The target is a DUF406 family protein from Glaesserella parasuis.

Target sequence: MSECNSSSCCSIDVGTIIDNSDCAVNFTQLYTTKAEAEDALAFLTSKARSTESEPCEITSEIISTENGFQLTACFKFSYQVESMIFELGMR

Starting antibody Fv, with heavy (HC) and light (LC) chains each numbered sequentially: VH: QVQLVQSGAEVKKPGASVKVSCKASGYTFTDSLMHWVRQAPGQGLEWVGWIFPEYGVTFYAQKFRGRVTMTRDTSISTAYMELSRLRSDDTAVYYCARAGGGDGGYWDVLDPWGRGTLVTVSS VL: QAVLTQPPSVSGAPGQRVTISCTGSSSNIGGGKFVHWYQQLPGTAPKLLIYENNQRPSGVPDRFSGSKSGTSASLAITGLQAEDEADYYCQSLESKELALVFGGGTQLTVL

Modelled complex:
């Protein structure tokens, strides 16, 4: 998962016009245990499902490294507003 | 400690506009969405839309698109909702409500609510 | 009318249990969207009662509980008290328009 982008991100005019920012949200974090990485992925997935208007495309992997377990995930939403809301949930 | 203080009641004629304000305190104004919800007398709750104060990004319910404008002034932690071309069926109490039930980051939960601003539209 | 369907009214005696239903569809409650509940006492603004299906904010007594199954949700109130007399609204997200939607409200009368 070396690249996370969206070639078909839609910006709908339901209010203020949002610029052409990407609808894909990248997440990368190192965890001490695989279980912690899996829990983080489950949490992020639940957040995405609660926000999406159309099924969010989620791709992810957990890689064992000498420093722990690295979660890399990409969340592709259909609309810019959804990706913005998702990122608010991560704050 | 979180407070949302709304502007006072308004009486308008059909065809006019109204602008309601909502001053926030007790939290970081730019960290949470601000929703607007209305309630016609004796009726249920109707969502109008939200604004994200940090960027001024807005999202309106389809029914109100073209008539509603939400803005904010981050220097005074105040959100605004303006409704134009008023009709008698716009008579309602207009509430602002912060997104997030004390945890922050939850966008579709409304807590707390302002006390409401009665807007009466009559000829 | 309201996207989420609630009974217009329910009643119960002090000390009893009542439930308030909230029925949606596959594009909202049935589509993995959360259900939230608000209490509106006469002449006041709504107050968050239950969020994310079954979570109680601080200060809400444990005699209030929420649940969700399929396309429906339920608010339960046990040990009914006179001060529970209020209007109750469910709220969810309608995915077709990414819009917050409310039930029509339920007037609870304590007899």
């Amino acid at each position: 998962m070396s690249e996370c982008n969206s070639s078909s991100c839609c910006s709908i005019d339901v209010g203020t016009i949002i610029d052409n920012s990407d609808c894909a949200v990248n997440f990368t974090q190192l965890y001490t245990t695989k279980a912690e990485a899996e829990d983080a992925l489950a949490f992020l997935t639940s957040k995405a499902r609660s926000t999406e208007s159309e099924p969010c495309e989620i791709t992810s992997e957990i890689i064992s490294t000498e420093n722990g377990f690295q979660l890399t995930a990409c969340f592709k939403f259909s609309y810019q507003v959804e990706s913005m809301i998702f990122e608010l949930g991560m704050r | 400690q979180v407070q949302l203080v709304q502007s006072g009641a308004e009486v308008k004629k059909p065809g006019a506009s109204v602008k309601v304000s909502c001053k926030a305190s007790g939290y970081t104004f730019t960290d949470s969405l601000m929703h607007w919800v209305r309630q016609a007398p004796g009726q249920g709750l109707e969502w109008v839309g939200w604004i994200f104060p940090e960027y001024g990004v807005t999202f309106y319910a389809q029914k109100f698109r073209g008539r509603v404008t939400m803005t904010r002034d981050t220097s005074i932690s105040t959100a605004y909702m303006e409704l134009s071309r008023l009709r008698s069926d716009d008579t309602a109490v207009y509430y602002c409500a912060r997104a997030g039930g004390g945890d922050g980051g939850y966008w579709d939960v409304l807590d707390p609510w302002g006390r409401g601003t009665l807007v009466t539209v009559s000829s | 009318q309201a996207v989420l369907t609630q009974p217009p009214s329910v009643s119960g005696a002090p000390g009893q249990r009542v439930t308030i239903s909230c029925t949606g569809s596959s594009s909202n409650i049935g589509g993995g969207k959360f259900v939230h509940w608000y209490q509106q006492l006469p002449g006041t603004a709504p107050k968050l009662l239950i969020y994310e299906n079954n979570q109680r904010p601080s200060g809400v007594p444990d005699r209030f509980s929420g649940s969700k199954s399929g396309t429906s949700a339920s608010l339960a109130i046990t040990g009914l008290q006179a001060e529970d007399e209020a209007d109750y609204y469910c709220q969810s997200l309608e995915s077709k328009e990414l819009a917050l939607v409310f039930g029509g409200g339920t007037q609870l009368t304590v007899l």

All structures and outcomes described here come from computational assessment of the interface, and none has been measured experimentally.

## Trial 1: HC position 107

The first substitution is W to A at position 107 of the HC, in CDR-H3, where the tryptophan rests against target I85. The variant ranks lower than the starting design, which remains the parent sequence. No reliable binding pose emerges, so the cause is uncertain, but a methyl group probably cannot replace the broad nonpolar surface of an indole.

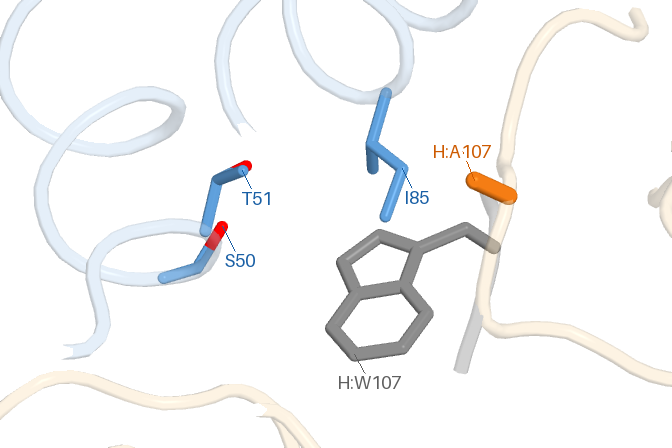
W to A at HC position 107, with the old side chain in gray, the new one in orange and target S50, T51 and I85 in blue. In every panel, a dashed line is a polar contact in that particular model; the text follows the consensus of the predictions, so the two can differ.

## Trial 2: HC position 52

In CDR-H2, F to I at position 52 replaces a ring that lies against target M84 and L88. This is predicted to improve binding, and the variant becomes the parent sequence. The isoleucine only grazes target V81, M84, I85 and L88, but its neighbours rearrange. HC L33 reaches target I85, HC Y55 meets target M84, and HC W107 forms a hydrogen bond to the target S50 backbone. Meanwhile, HC W50 and V57 lose target M84, and HC F59 loses target V81. The benefit may be indirect, with a smaller side chain letting the loops settle differently.

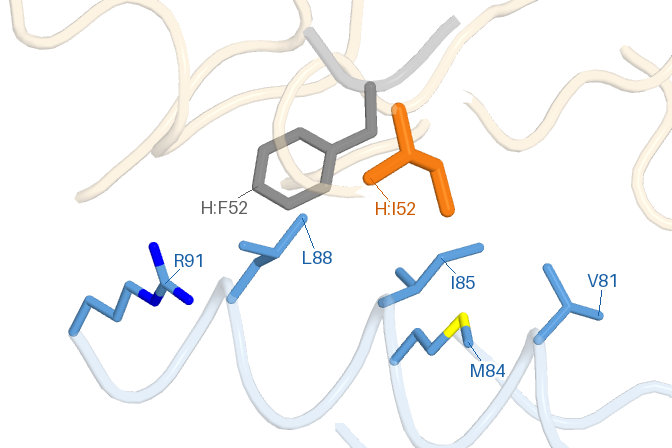
F to I at HC position 52, with target V81, M84, I85, L88 and R91.

## Trial 3: HC position 107

HC W107 now contacts target T51 and I85 as well as bonding to the S50 backbone. With W to H at position 107, the design ranks far lower than the parent sequence. Histidine keeps both packing contacts but loses the hydrogen bond, suggesting that its smaller ring cannot cover this surface and reach the backbone at once.

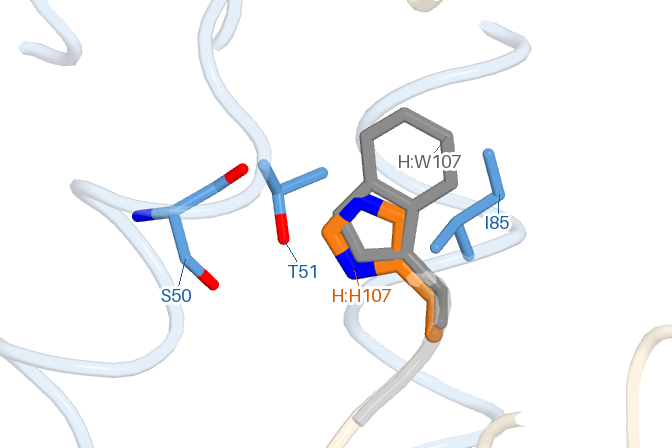
W to H at HC position 107, with target S50, T51 and I85.

## Trial 4: LC position 98

The substitution L to D at position 98, in CDR-L3, alters a residue that sits against target V81 and E82. It is predicted to impair binding severely. The variant cannot be placed on the target with confidence, though aspartate plausibly sacrifices nonpolar contact while bringing a negative charge near target E82.

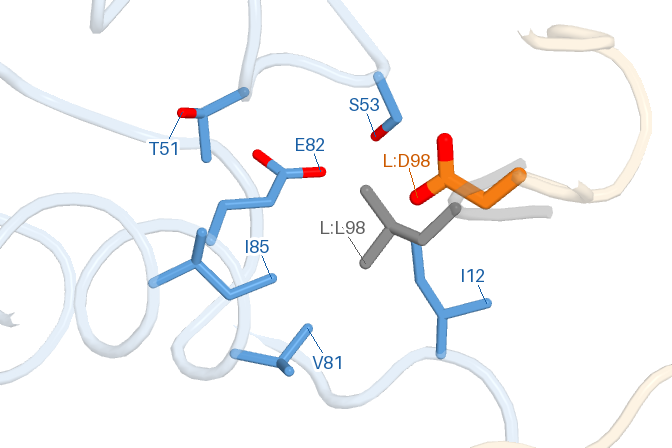
L to D at LC position 98, with the variant laid onto the earlier design's pose beside target I12, T51, S53, V81, E82 and I85.

## Trial 5: HC position 30

HC T30, in CDR-H1, makes only marginal contact with target L88 and R91. Changing T to R at position 30 gives a design that ranks lower. The new arginine lies close to target R91, and repulsion may outweigh the contact that HC V57 regains with target M84.

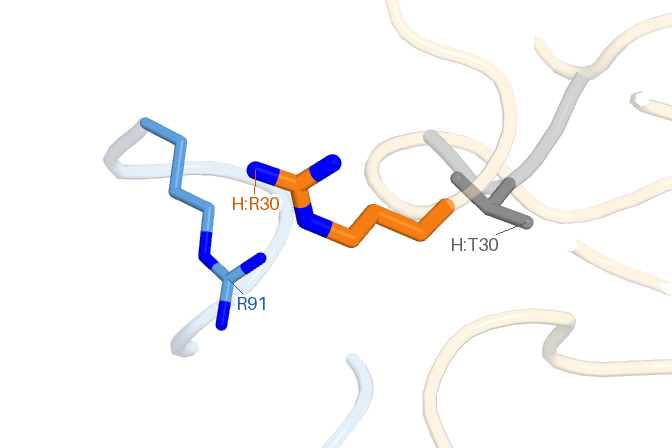
T to R at HC position 30, with target R91.

## Trial 6: LC position 98

The leucine against target V81 and E82 is next replaced through L to W at position 98 of the LC. This variant ranks higher and is adopted as the parent sequence. Tryptophan retains both contacts, extends to target I12 and Y79, and forms a hydrogen bond to target E82. The site appears to suit a large ring that can also donate a hydrogen bond to the nearby acid.

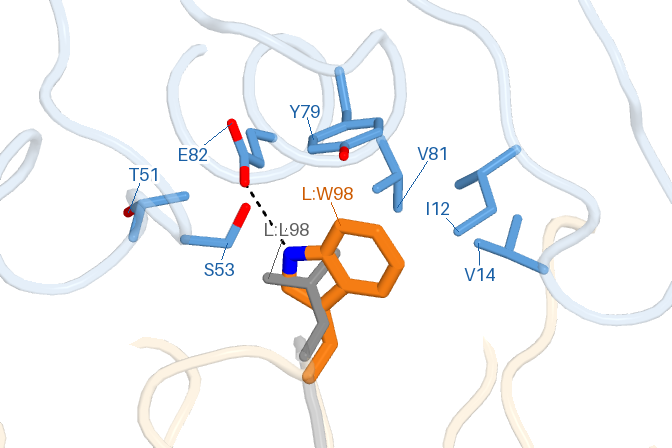
L to W at LC position 98, with target residues including I12, Y79, V81 and E82.

## Trial 7: HC position 106

In CDR-H3, Y to I at position 106 replaces a tyrosine that touches target K47 and G89 and forms a hydrogen bond to target T51. The substitution is predicted to impair binding. Only the K47 contact survives, probably because the short, branched side chain cannot span the same stretch of helical surface.

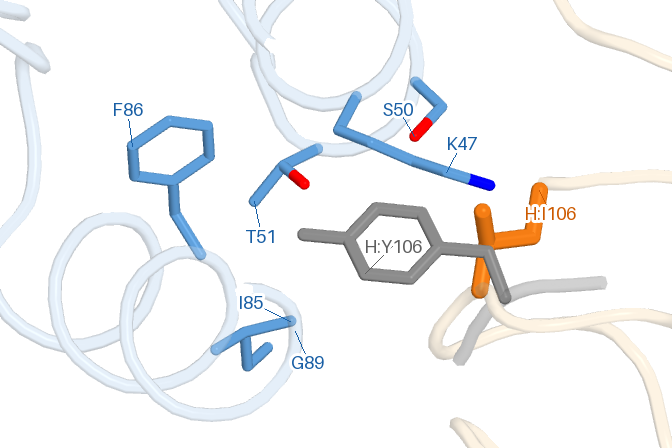
Y to I at HC position 106, with target K47, S50, T51, I85, F86 and G89.

## Trial 8: HC position 106

The substitution Y to F at position 106 removes just the hydroxyl from the same HC tyrosine, the partner of target K47, T51 and G89. The resulting design ranks higher and is carried forward. Phenylalanine forgoes the bond to target T51, but keeps K47 and G89 and adds I85 and F86. Without the hydroxyl, the ring seems free to sit more snugly on this largely nonpolar patch.

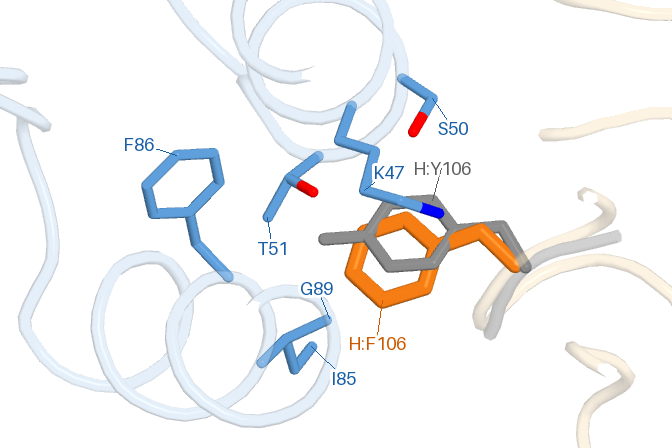
Y to F at HC position 106, with target K47, S50, T51, I85, F86 and G89.

## Trial 9: HC position 105

The adjacent CDR-H3 glycine only brushes target K47. After G to P at position 105, the ranking is essentially unchanged, and the parent sequence is kept. Proline makes the same light contact, while HC F106 loses target F86. The loop apparently tolerates a stiffer backbone without profiting from it.

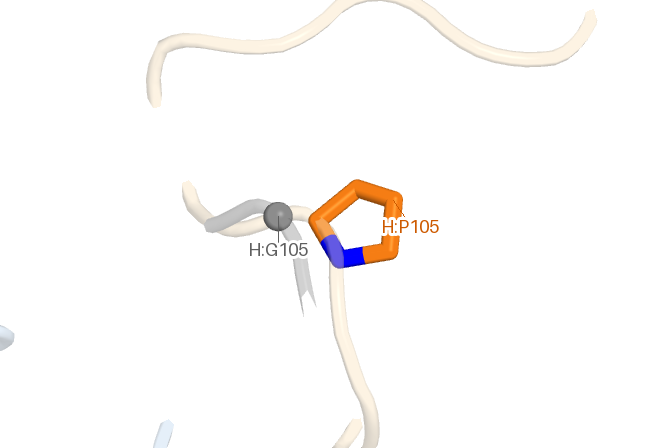
G to P at HC position 105, with no target residue close enough to be drawn.

## Trial 10: HC position 106

Here F to D at position 106 exchanges the HC ring that contacts target K47, I85, F86 and G89 for a short acid. The variant ranks lower. Aspartate touches only K47, and the hydrogen bond from HC W107 shifts from the target S50 backbone to T51. Any attraction to the lysine seems insufficient to offset the lost nonpolar packing.

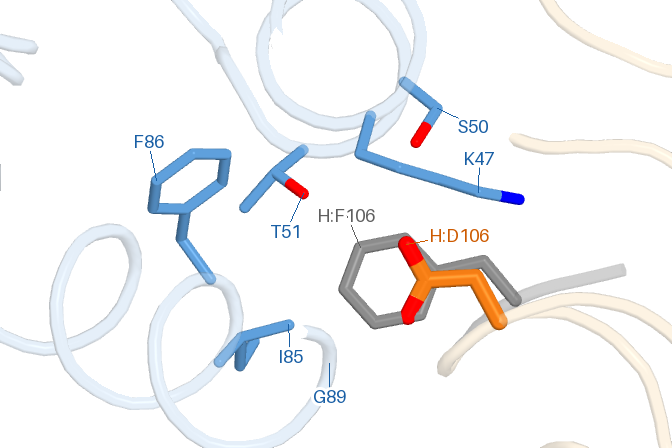
F to D at HC position 106, with target K47, S50, T51, I85, F86 and G89.

## Trial 11: HC position 107

In the current parent sequence, HC W107 lies against target S50, T51 and I85 and bonds to the S50 backbone. Substituting W to L at position 107 is predicted to impair binding. Leucine retains only I85, and the HC T30 backbone loses a hydrogen bond to target R91. New contacts, from HC I52 to target I85 and from HC E54 and Y55 to target L88, do not compensate. Hydrophobicity alone therefore seems a poor substitute for the indole's size and hydrogen bond donor.

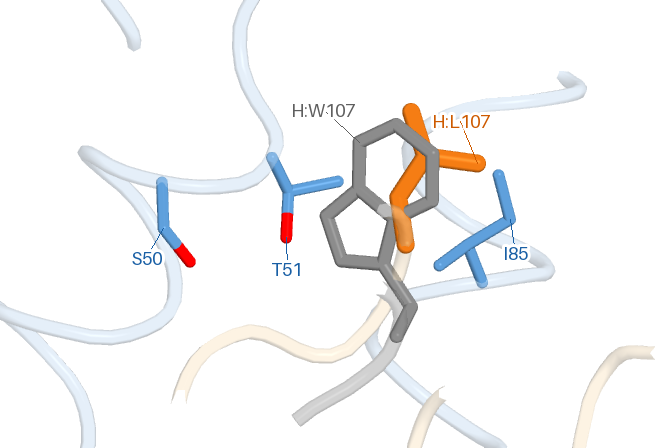
W to L at HC position 107, with target S50, T51 and I85.

## Trial 12: HC position 54

In CDR-H2, E to R at position 54 reverses the charge of a residue that forms a salt bridge with target R91. Predicted binding stays about the same, and the substitution is not retained. The arginine lies against target R91 despite their like charges, and HC T30 loses its backbone bond to that residue. The contacts do not readily explain this tolerance, although the new packing may offset some of the loss.

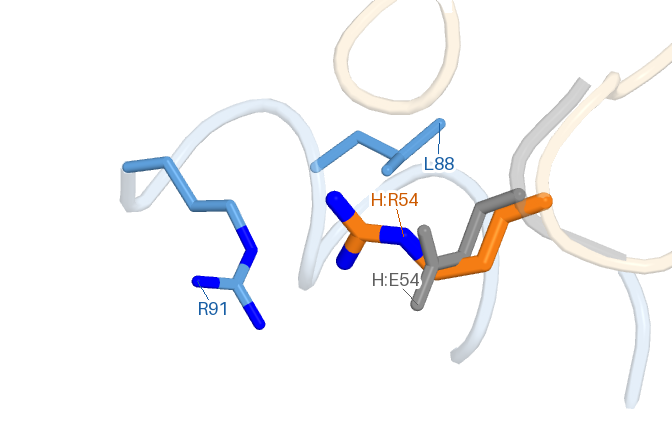
E to R at HC position 54, with target L88 and R91.

## Trial 13: LC position 95

The substitution S to A at position 95 removes a hydroxyl from a CDR-L3 residue at the fringe of target E52 and S53. The variant ranks about level with the parent sequence, which stays in place. Alanine is equally peripheral, and LC W98 loses contact with target S53. Neither that contact nor the hydroxyl appears to contribute much.

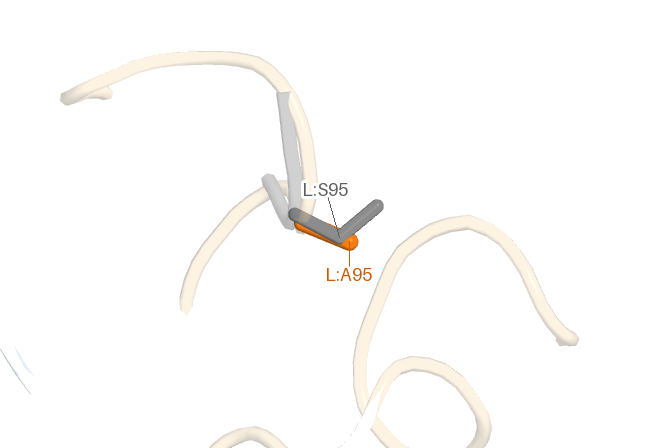
S to A at LC position 95, with no target residue close enough to be drawn.

## Trial 14: HC position 106

With F to Q at position 106, a neutral amide replaces the HC ring lying across target K47, I85, F86 and G89. This design ranks lower. Glutamine finds no consistent contact, and the backbone bond from HC T30 to target R91 disappears. A flexible polar side chain is probably ill suited to this patch even without a charge.

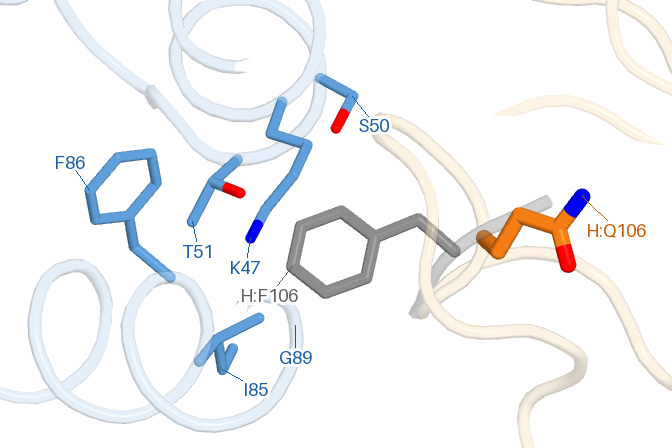
F to Q at HC position 106, with target K47, S50, T51, I85, F86 and G89.

## Trial 15: HC position 105

Changing G to D at position 105 adds an acidic side chain where the HC loop skims target K47. The change is predicted to impair binding. The new residue gains a backbone hydrogen bond to K47, but HC F106 loses target I85 and F86, and HC T30 loses its bond to target R91. Since proline preserves the I85 contact and is tolerated, the cost may lie in a greater displacement of the neighbouring ring.

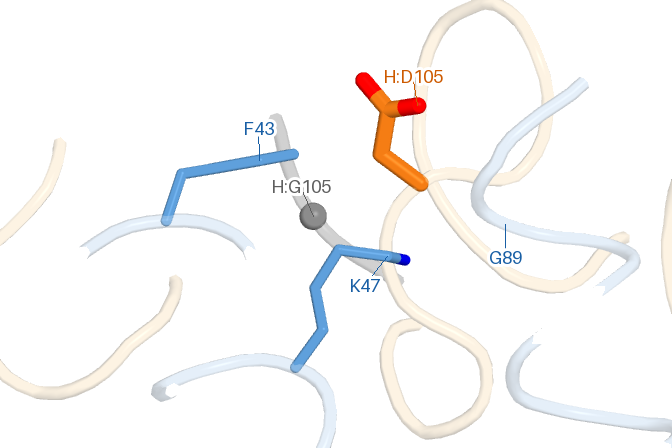
G to D at HC position 105, with the old binder laid onto the new pose beside target F43, K47 and G89.

## The resulting design

The best design is that of trial 8, which combines F to I at HC position 52, L to W at LC position 98 and Y to F at HC position 106. It ranks far higher than the starting design, and its interface is predicted with moderate confidence.

Final sequence: VH: QVQLVQSGAEVKKPGASVKVSCKASGYTFTDSLMHWVRQAPGQGLEWVGWIIPEYGVTFYAQKFRGRVTMTRDTSISTAYMELSRLRSDDTAVYYCARAGGGDGGFWDVLDPWGRGTLVTVSS VL: QAVLTQPPSVSGAPGQRVTISCTGSSSNIGGGKFVHWYQQLPGTAPKLLIYENNQRPSGVPDRFSGSKSGTSASLAITGLQAEDEADYYCQSLESKEWALVFGGGTQLTVL

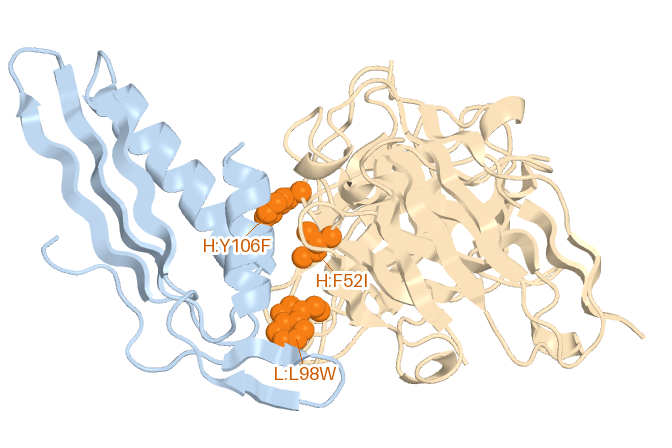
The whole final complex, with the target in pale blue, the binder in pale orange and the side chains that differ from the start as orange spheres.

The predictions favor three aromatic side chains on a mostly helical target surface. HC position 107 is best served by tryptophan, which covers target T51 and I85 and bonds to the S50 backbone. HC position 106 prefers phenylalanine, spanning target K47, I85, F86 and G89. LC position 98 prefers tryptophan, which reaches target I12, Y79 and V81 and bonds to E82. Beside this core, isoleucine is favored over phenylalanine at HC position 52, apparently through its effect on neighbouring contacts. HC L33, W50 and Y55 and LC F34 add packing, and HC D31 and LC K33 add polar contacts, though none of these is varied here.

Arginine at HC position 54, proline at HC position 105 and alanine at LC position 95 are tolerated without gain. The predictions argue against smaller side chains at HC position 107, nonaromatic ones at HC position 106, aspartate at LC position 98 or HC position 105, and arginine at HC position 30 beside target R91.